# Fitting a helical minibinder to a DUF2332 protein

The target is a DUF2332 domain-containing protein from Bacillales, possibly just one domain of it: MLQTKLVQTNEVRRCAYLYPSFCYIFNKVKKPLALIEIGTSSGLQLFWDQYSYSYGTDEMYGNINSNVHVTSEIRGENVPHFLKESPSVVERIGLDLHVNDLHNEEDYLWLRALIWPEHKERLEMFDQAASLVKNESVQFIEGDGVELLSSIIEQISEEAVICIFHTHVANQIPEQVKHKLEKQIQEIGAKRDVFHLYNNMWDRDLHIDYYINGNEYRETVGETEGHGKWFSWKIGNETPI

The starting binder has 64 residues: NSEDEAEAEELRRLLRVADRYIMRTIADVAENGTEETAEADAAELQFKLDVYARIYNYYIRLLQ

Co-folded model of the target and the binder:
Amino acid sequence: MLQTKLVQTNEVRRCAYLYPSFCYIFNKVKKPLALIEIGTSSGLQLFWDQYSYSYGTDEMYGNINSNVHVTSEIRGENVPHFLKESPSVVERIGLDLHVNDLHNEEDYLWLRALIWPEHKERLEMFDQAASLVKNESVQFIEGDGVELLSSIIEQISEEAVICIFHTHVANQIPEQVKHKLEKQIQEIGAKRDVFHLYNNMWDRDLHIDYYINGNEYRETVGETEGHGKWFSWKIGNETPI
Amino acid sequence: NSEDEAEAEELRRLLRVADRYIMRTIADVAENGTEETAEADAAELQFKLDVYARIYNYYIRLLQ
Repeated sequence: MLQTKLVQTNEVRRCAYLYPSFCYIFNKVKKPLALIEIGTSSGLQLFWDQYSYSYGTDEMYGNINSNVHVTSEIRGENVPHFLKESPSVVERIGLDLHVNDLHNEEDYLWLRALIWPEHKERLEMFDQAASLVKNESVQFIEGDGVELLSSIIEQISEEAVICIFHTHVANQIPEQVKHKLEKQIQEIGAKRDVFHLYNNMWDRDLHIDYYINGNEYRETVGETEGHGKWFSWKIGNETPI
Repeated sequence: NSEDEAEAEELRRLLRVADRYIMRTIADVAENGTEETAEADAAELQFKLDVYARIYNYYIRLLQ
């Protein structure tokens, strides 16, 4: 039980299902995105827009010139609607109780030590993503991410849509804290458009809960494999594979 | 060969870092531990020991 608290937020491959989810969000609002990640660790998932993606064919998506190439399998009959280029991201804010600094050699080596040494592919992807991310602009905030949300959103331009996300983090927090997070997001949604993209909170599925013009929407995106090796897509049937 | 030597050196660096994290946890528990935190403190220490052991076992196999 307690050992399941191992943070897997250094799992870059999870961006494979984040990318199409953010494409879906961007298509709904057509505004720049302001990203807030809860449990960000070193912020590798905040840069999902800077990676390239493929899903079992020669077709590539995202930033096709990226040195970081993420692969995954889409299961089932539905296919995400992929944008030709990544959505516009104008803010990157990472929240964690313990932020890891990729410029600090000890932090970097500790994050690497958490990956099984025989998992060479995961190690290579981590190193490539860290190399890309360490020189990019991110606001890291150490503290209780749920308590800090309201103050953080005050600094975000009304021109951007707030996207709060976390993967495999919520199963590690108490139920009352999960309810507090939902209440905070509801309060934000009463004032401006906001999206909440998450998995492993009340069930294992990936969800997009959002508020547009004060109206609440909840969508179940699909199942996700813990390391991002595969996922399913159940919202909309835009393009068959 | 030189690839094995490079990997062995990298694994030694990882082991040294994991050792430092273990020692910090031990020191923190000794200074700040309570009955209320004891189970969580033990789990955190065990996790870091498991990380060390995983790297160590791989390192020893590499040397053989």

The site centers on a helical stretch of the target that displays hydrophobic L109, W110, A113 and L114. Acidic E105, E106 and D107 lie at one end, and a loop carrying W116, P117 and E118 at the other, with R112 and K120 nearby. The binder lays helix 1 along this stretch, while helix 2 reaches both the loop and the target's N-terminal residues.

All structures and outcomes here are a model's predictions, not laboratory measurements. Each mutant is built on and compared with the template, the best design up to that point.

## Along the two binder helices

The first change, D50N in helix 2, is predicted to be beneficial. Neither side chain holds a steady contact with the target, so the contacts don't explain the gain, though removing a negative charge could matter indirectly. N50 joins the template.

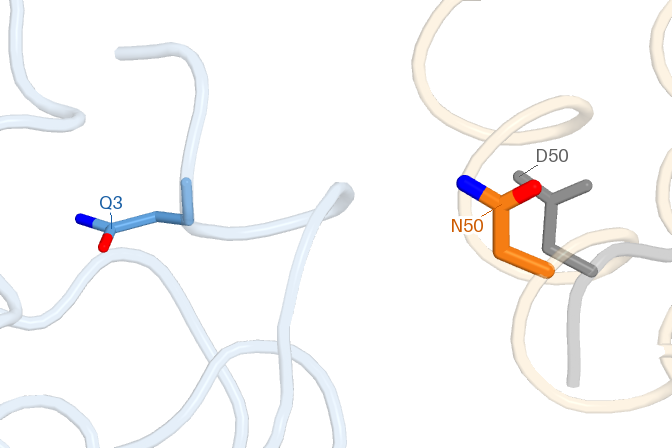
D50N near target Q3, with the old side chain gray, the new one orange and target residues blue. The close-ups each come from a single predicted structure, whose polar contacts are dashed; the discussion ignores those that don't recur across predictions.

With E10P and E44D, predicted affinity falls sharply. Binder position 10 loses its salt bridge to target R112, and the shorter D44 only grazes target K5, which E44 rested against. Proline disrupts helical hydrogen bonding, making it the likelier culprit, but the changes are not tested apart.

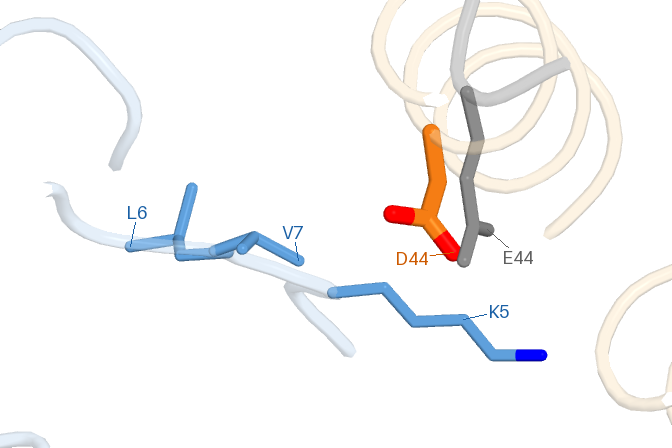
E44D beside target K5, L6 and V7.

The double change L14A and R54A gives a much poorer predicted binder. In helix 1, A14 no longer reaches target L109 and A113. In helix 2, R54 lay against target W116 and hydrogen-bonded to the backbone of L114, whereas A54 just brushes P117. Both alanines give up contacts, so either could account for the loss.

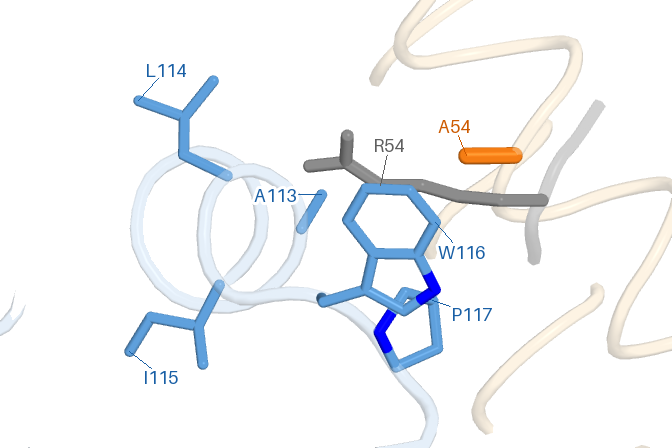
R54A next to target residues A113 through P117.

## W110 and its flanks

Y21R with K48L is predicted to be strongly deleterious. In helix 1, R21 trades tyrosine's packing on target E106 for a salt bridge to D107. Binder positions 21 and 48 both still touch target W110, and binder L11 gains contact with target P117. Little here explains so large a drop.

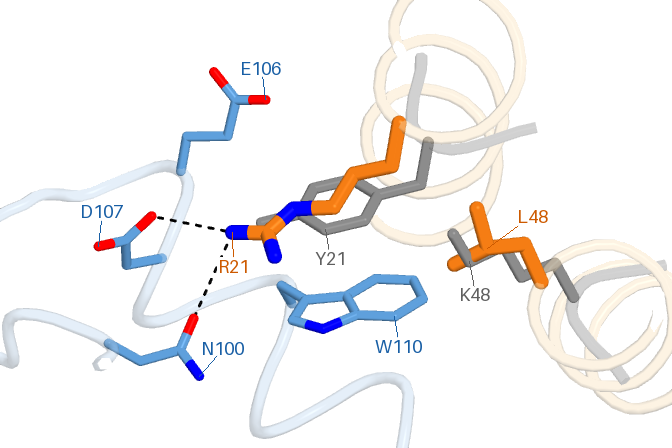
Y21R and K48L around target W110, with N100, E106 and D107.

The helix 2 mutant carrying A43L and F47Q is less likely to bind, by the model. L43 sits more snugly on target L6, and binder K48 picks up target V7. Q47 keeps contact with target L6 and V7 and hydrogen-bonds to the latter's backbone, but loses the phenylalanine's contact with L114. A polar amide may be a poor substitute for a ring in this greasy patch, although L43 could share the blame.

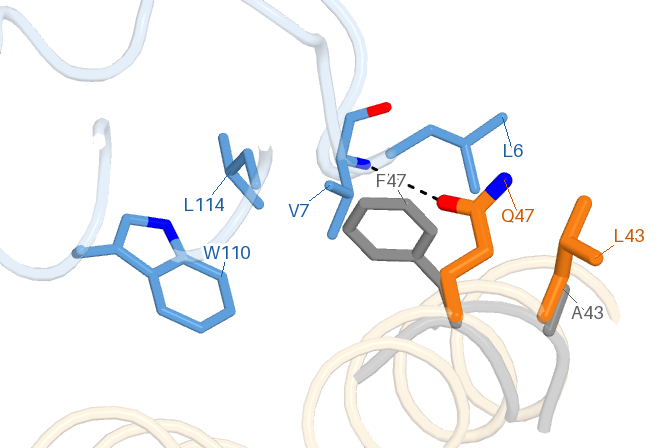
F47Q and A43L among target L6, V7, W110 and L114.

Predicted affinity also falls with A40L and R54H, both in helix 2. Position 40 has no lasting target contact either way. H54 stays on target W116, adds P117 and swaps the hydrogen bond to the L114 backbone for one to E118, while binder L11 meets target P117. These contacts offer no clear cause.

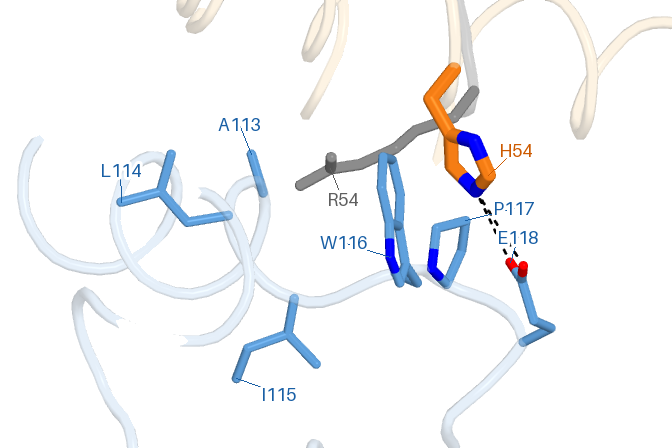
R54H beside the target segment from A113 to E118.

Y21R on its own is predicted to be neutral. The arginine forms salt bridges with target E106 and D107 and still lies against W110, apparently a fair exchange for the tyrosine's packing. This points to K48L, alone or in combination, as the source of that pair's earlier drop. The template keeps Y21.

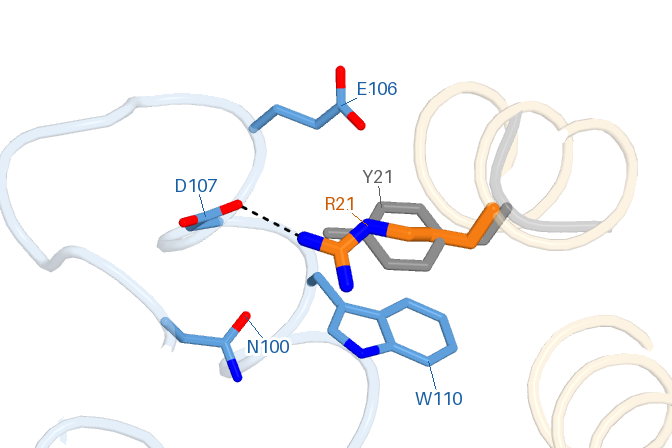
Y21R facing target N100, E106, D107 and W110.

## From R112 to the W116 loop

E10D with K48E leaves predicted affinity about level. The shorter D10 loses the salt bridge to target R112, and E48 touches target W110 much as lysine did. Unless the effects cancel, neither that bridge nor a positive charge at binder position 48 seems essential. Neither change is kept.

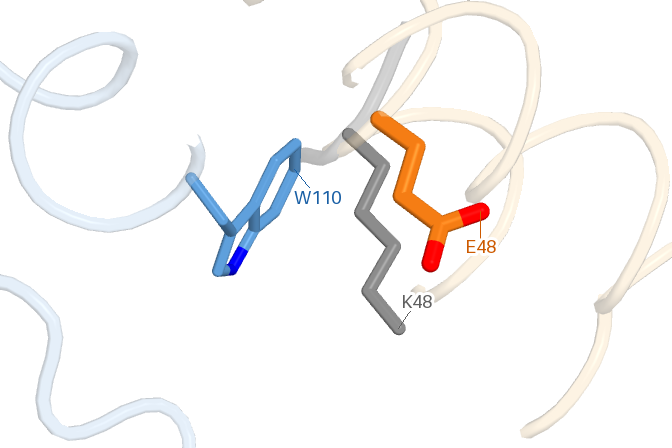
K48E against target W110.

Combining E10Y and Y21R makes a better predicted binder. Y10 replaces the salt bridge to target R112 with packing and a hydrogen bond, a natural fit between a tyrosine and arginine's flat, charged tip. R21 pairs with target D107, hydrogen-bonds to N100 and stays on W110. Elsewhere, binder L11 gains target P117 and binder R54 bonds to the backbone of target A113, while binder Y58 loses its hydrogen bond to target K120.

Since Y21R alone was neutral, the gain probably comes from Y10 or from the two together. Both enter the template.

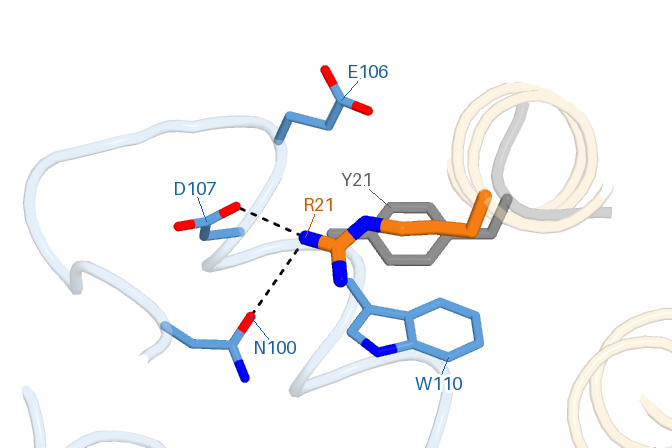
Y21R with target N100, E106, D107 and W110.

With A18V and R54H, predicted affinity rises. In helix 1, V18 settles against target W110, which alanine hardly reached, although binder V51 loses that contact. H54 remains on target W116 and exchanges hydrogen bonds to the A113 and L114 backbone for one to E118. Closer packing by valine is a plausible cause, given that R54H earlier appeared in a poorer mutant, but the template differed then and neither change is isolated. Both are carried forward.

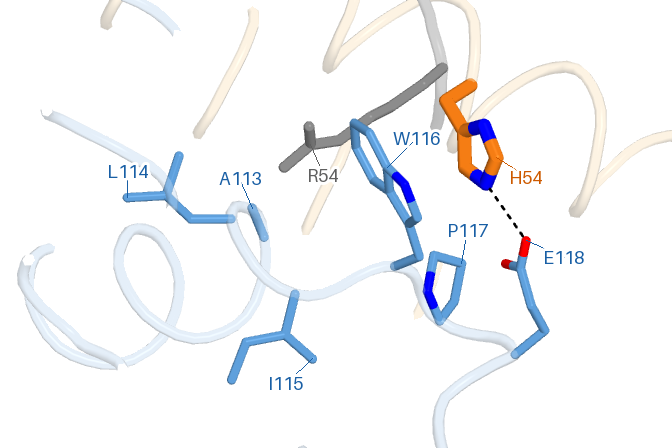
R54H alongside target A113, L114, W116, P117 and E118.

## The N-terminal edge and the central patch

E44I is predicted to be neutral and is not adopted. In this template, neither glutamate nor isoleucine at this helix 2 position engages the target consistently, so the hydrophobic side chain seems to have little to bury against. Binder H54 adds contact with target P117, to no evident benefit.

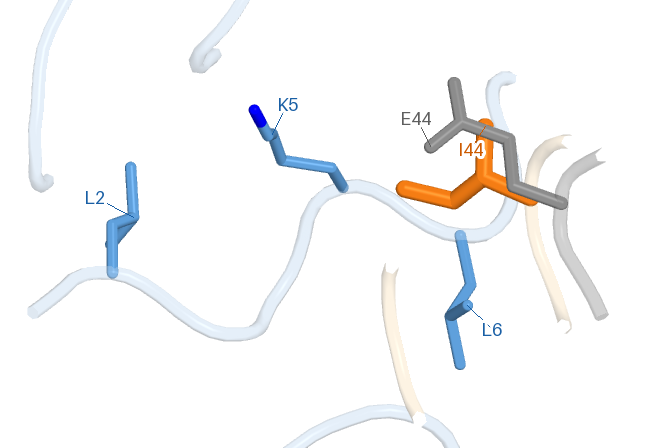
E44I near target L2, K5 and L6.

The V18M mutant is a poorer predicted binder. Methionine keeps target W110 and extends to A113, but binder V51 loses its own contact with A113. The longer side chain may be crowding a neighbor out of a space that valine already fills well.

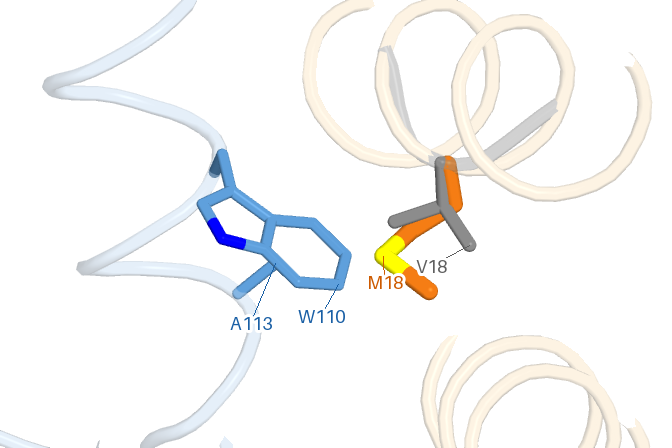
V18M next to target W110 and A113.

Predicted affinity holds steady with E44R. The arginine only skims target T4. With acidic, hydrophobic and basic residues faring alike, binder position 44 looks peripheral, and the template retains E44.

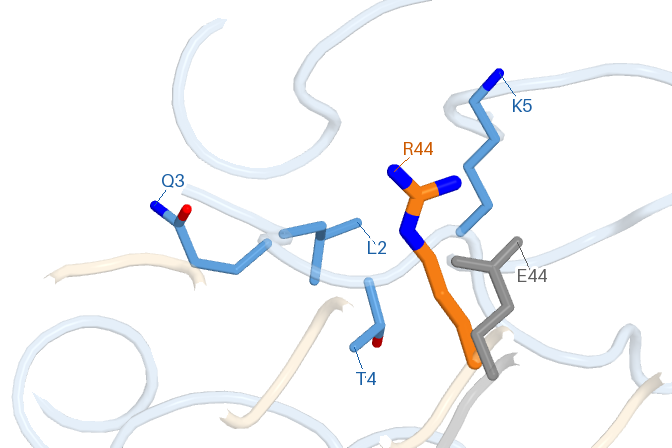
E44R beside target residues L2 through K5.

## The binding face of helix 1

R13K with L14E is predicted to be deleterious. R13 formed a salt bridge with target E105 and lay on L109, and K13 scarcely reaches either. E14 keeps target A113 but gives up L109 for a salt bridge to R112, which loses its hydrogen bond to binder Y10.

Binder L11 also leaves target P117, while binder Y10, E44 and H54 gain target L109, K5 and P117, respectively. The new contacts seem not to repay the disrupted ones, though the cost cannot be divided between the changes.

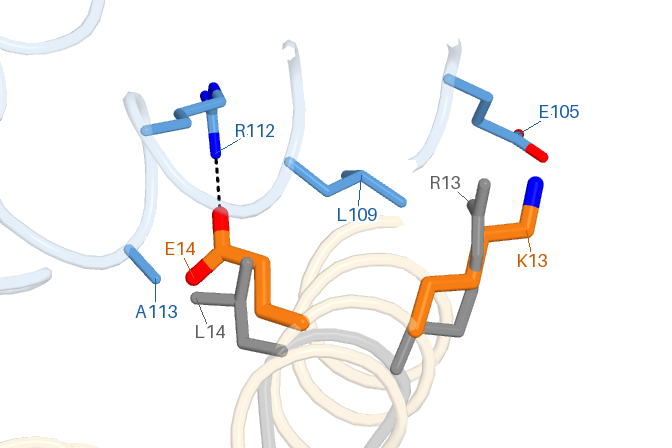
L14E and R13K opposite target E105, L109, R112 and A113.

The mutant with L11E and R21A is far less likely to bind, by the model. E11 loses leucine's contact with target P117, and A21 still touches target W110 but cannot pair with E106 and D107. Binder E7 loses its salt bridge to target K120, and binder Y10 its packing on target R112. Binder H54 and Y58 gain target P117 and K120, apparently too little to offset losses at both ends of the site.

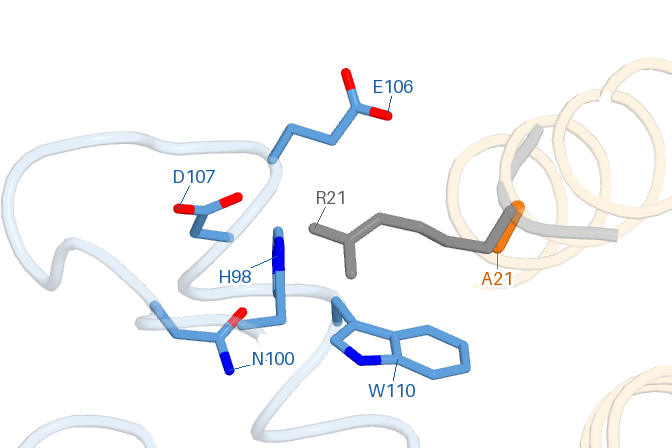
R21A with target H98, N100, E106, D107 and W110.

Y10W lowers predicted affinity. Tryptophan covers target L109 and R112 but lacks tyrosine's hydrogen bond to the arginine. The result comes despite new contacts from binder F47, H54 and Y58 to target W110, P117 and K120, respectively. Tyrosine's hydroxyl or its smaller ring may suit this spot better.

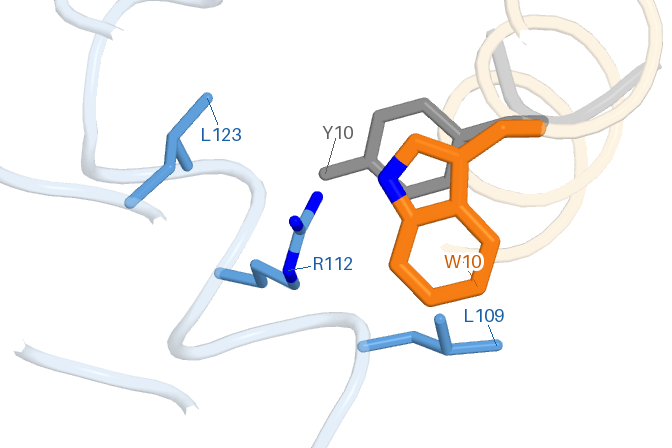
Y10W among target L109, R112 and L123.

## The resulting complex

The best design overall is the template completed by A18V and R54H, which also carries D50N, E10Y and Y21R: NSEDEAEAEYLRRLLRVVDRRIMRTIADVAENGTEETAEADAAELQFKLNVYAHIYNYYIRLLQ

It is a far better predicted binder than the starting design, and the model is confident in its interface.

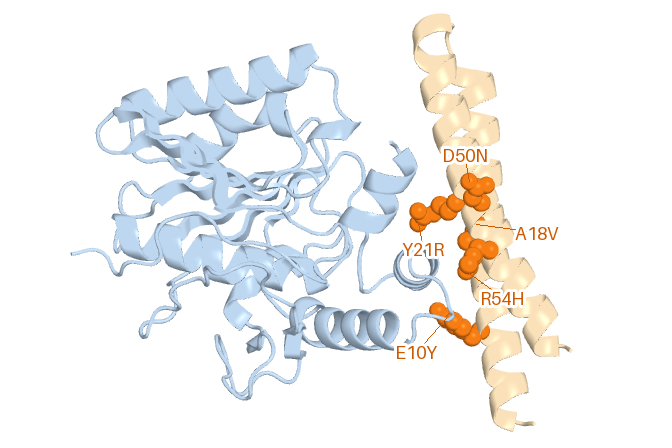
The final complex, with the target pale blue, the binder pale orange and the changed side chains as orange spheres.

## What this target wants

The predictions favor a well-fitted hydrophobic center. Binder L14, V17, V18, F47, V51 and I55 cover the patch formed by target L109, W110, A113 and L114. Size appears to matter, since valine beats methionine at binder position 18.

At the target's acidic end, they favor long, basic side chains. Binder R13 meets target E105, binder R20, R21 and R24 meet target E106, and R21 also reaches D107. Tyrosine does about as well at binder position 21 in the direct comparison, and both options rest on target W110.

Toward the loop, the favored design uses residues that can both pack and hydrogen-bond: binder Y10 on target R112, and binder H54 on target W116 and E118. Binder L11 and Y58 cover target P117, and binder E7 pairs with target K120. Away from steady contact, binder position 50 prefers asparagine to aspartate, and position 44 tolerates varied chemistry.

The model disfavors tryptophan at binder position 10 and probably leucine at 48. Evidence from paired changes also cautions against proline in helix 1, shortening the side chains at 13, 14 or 21, and placing charged or polar residues at 11, 14 or 47.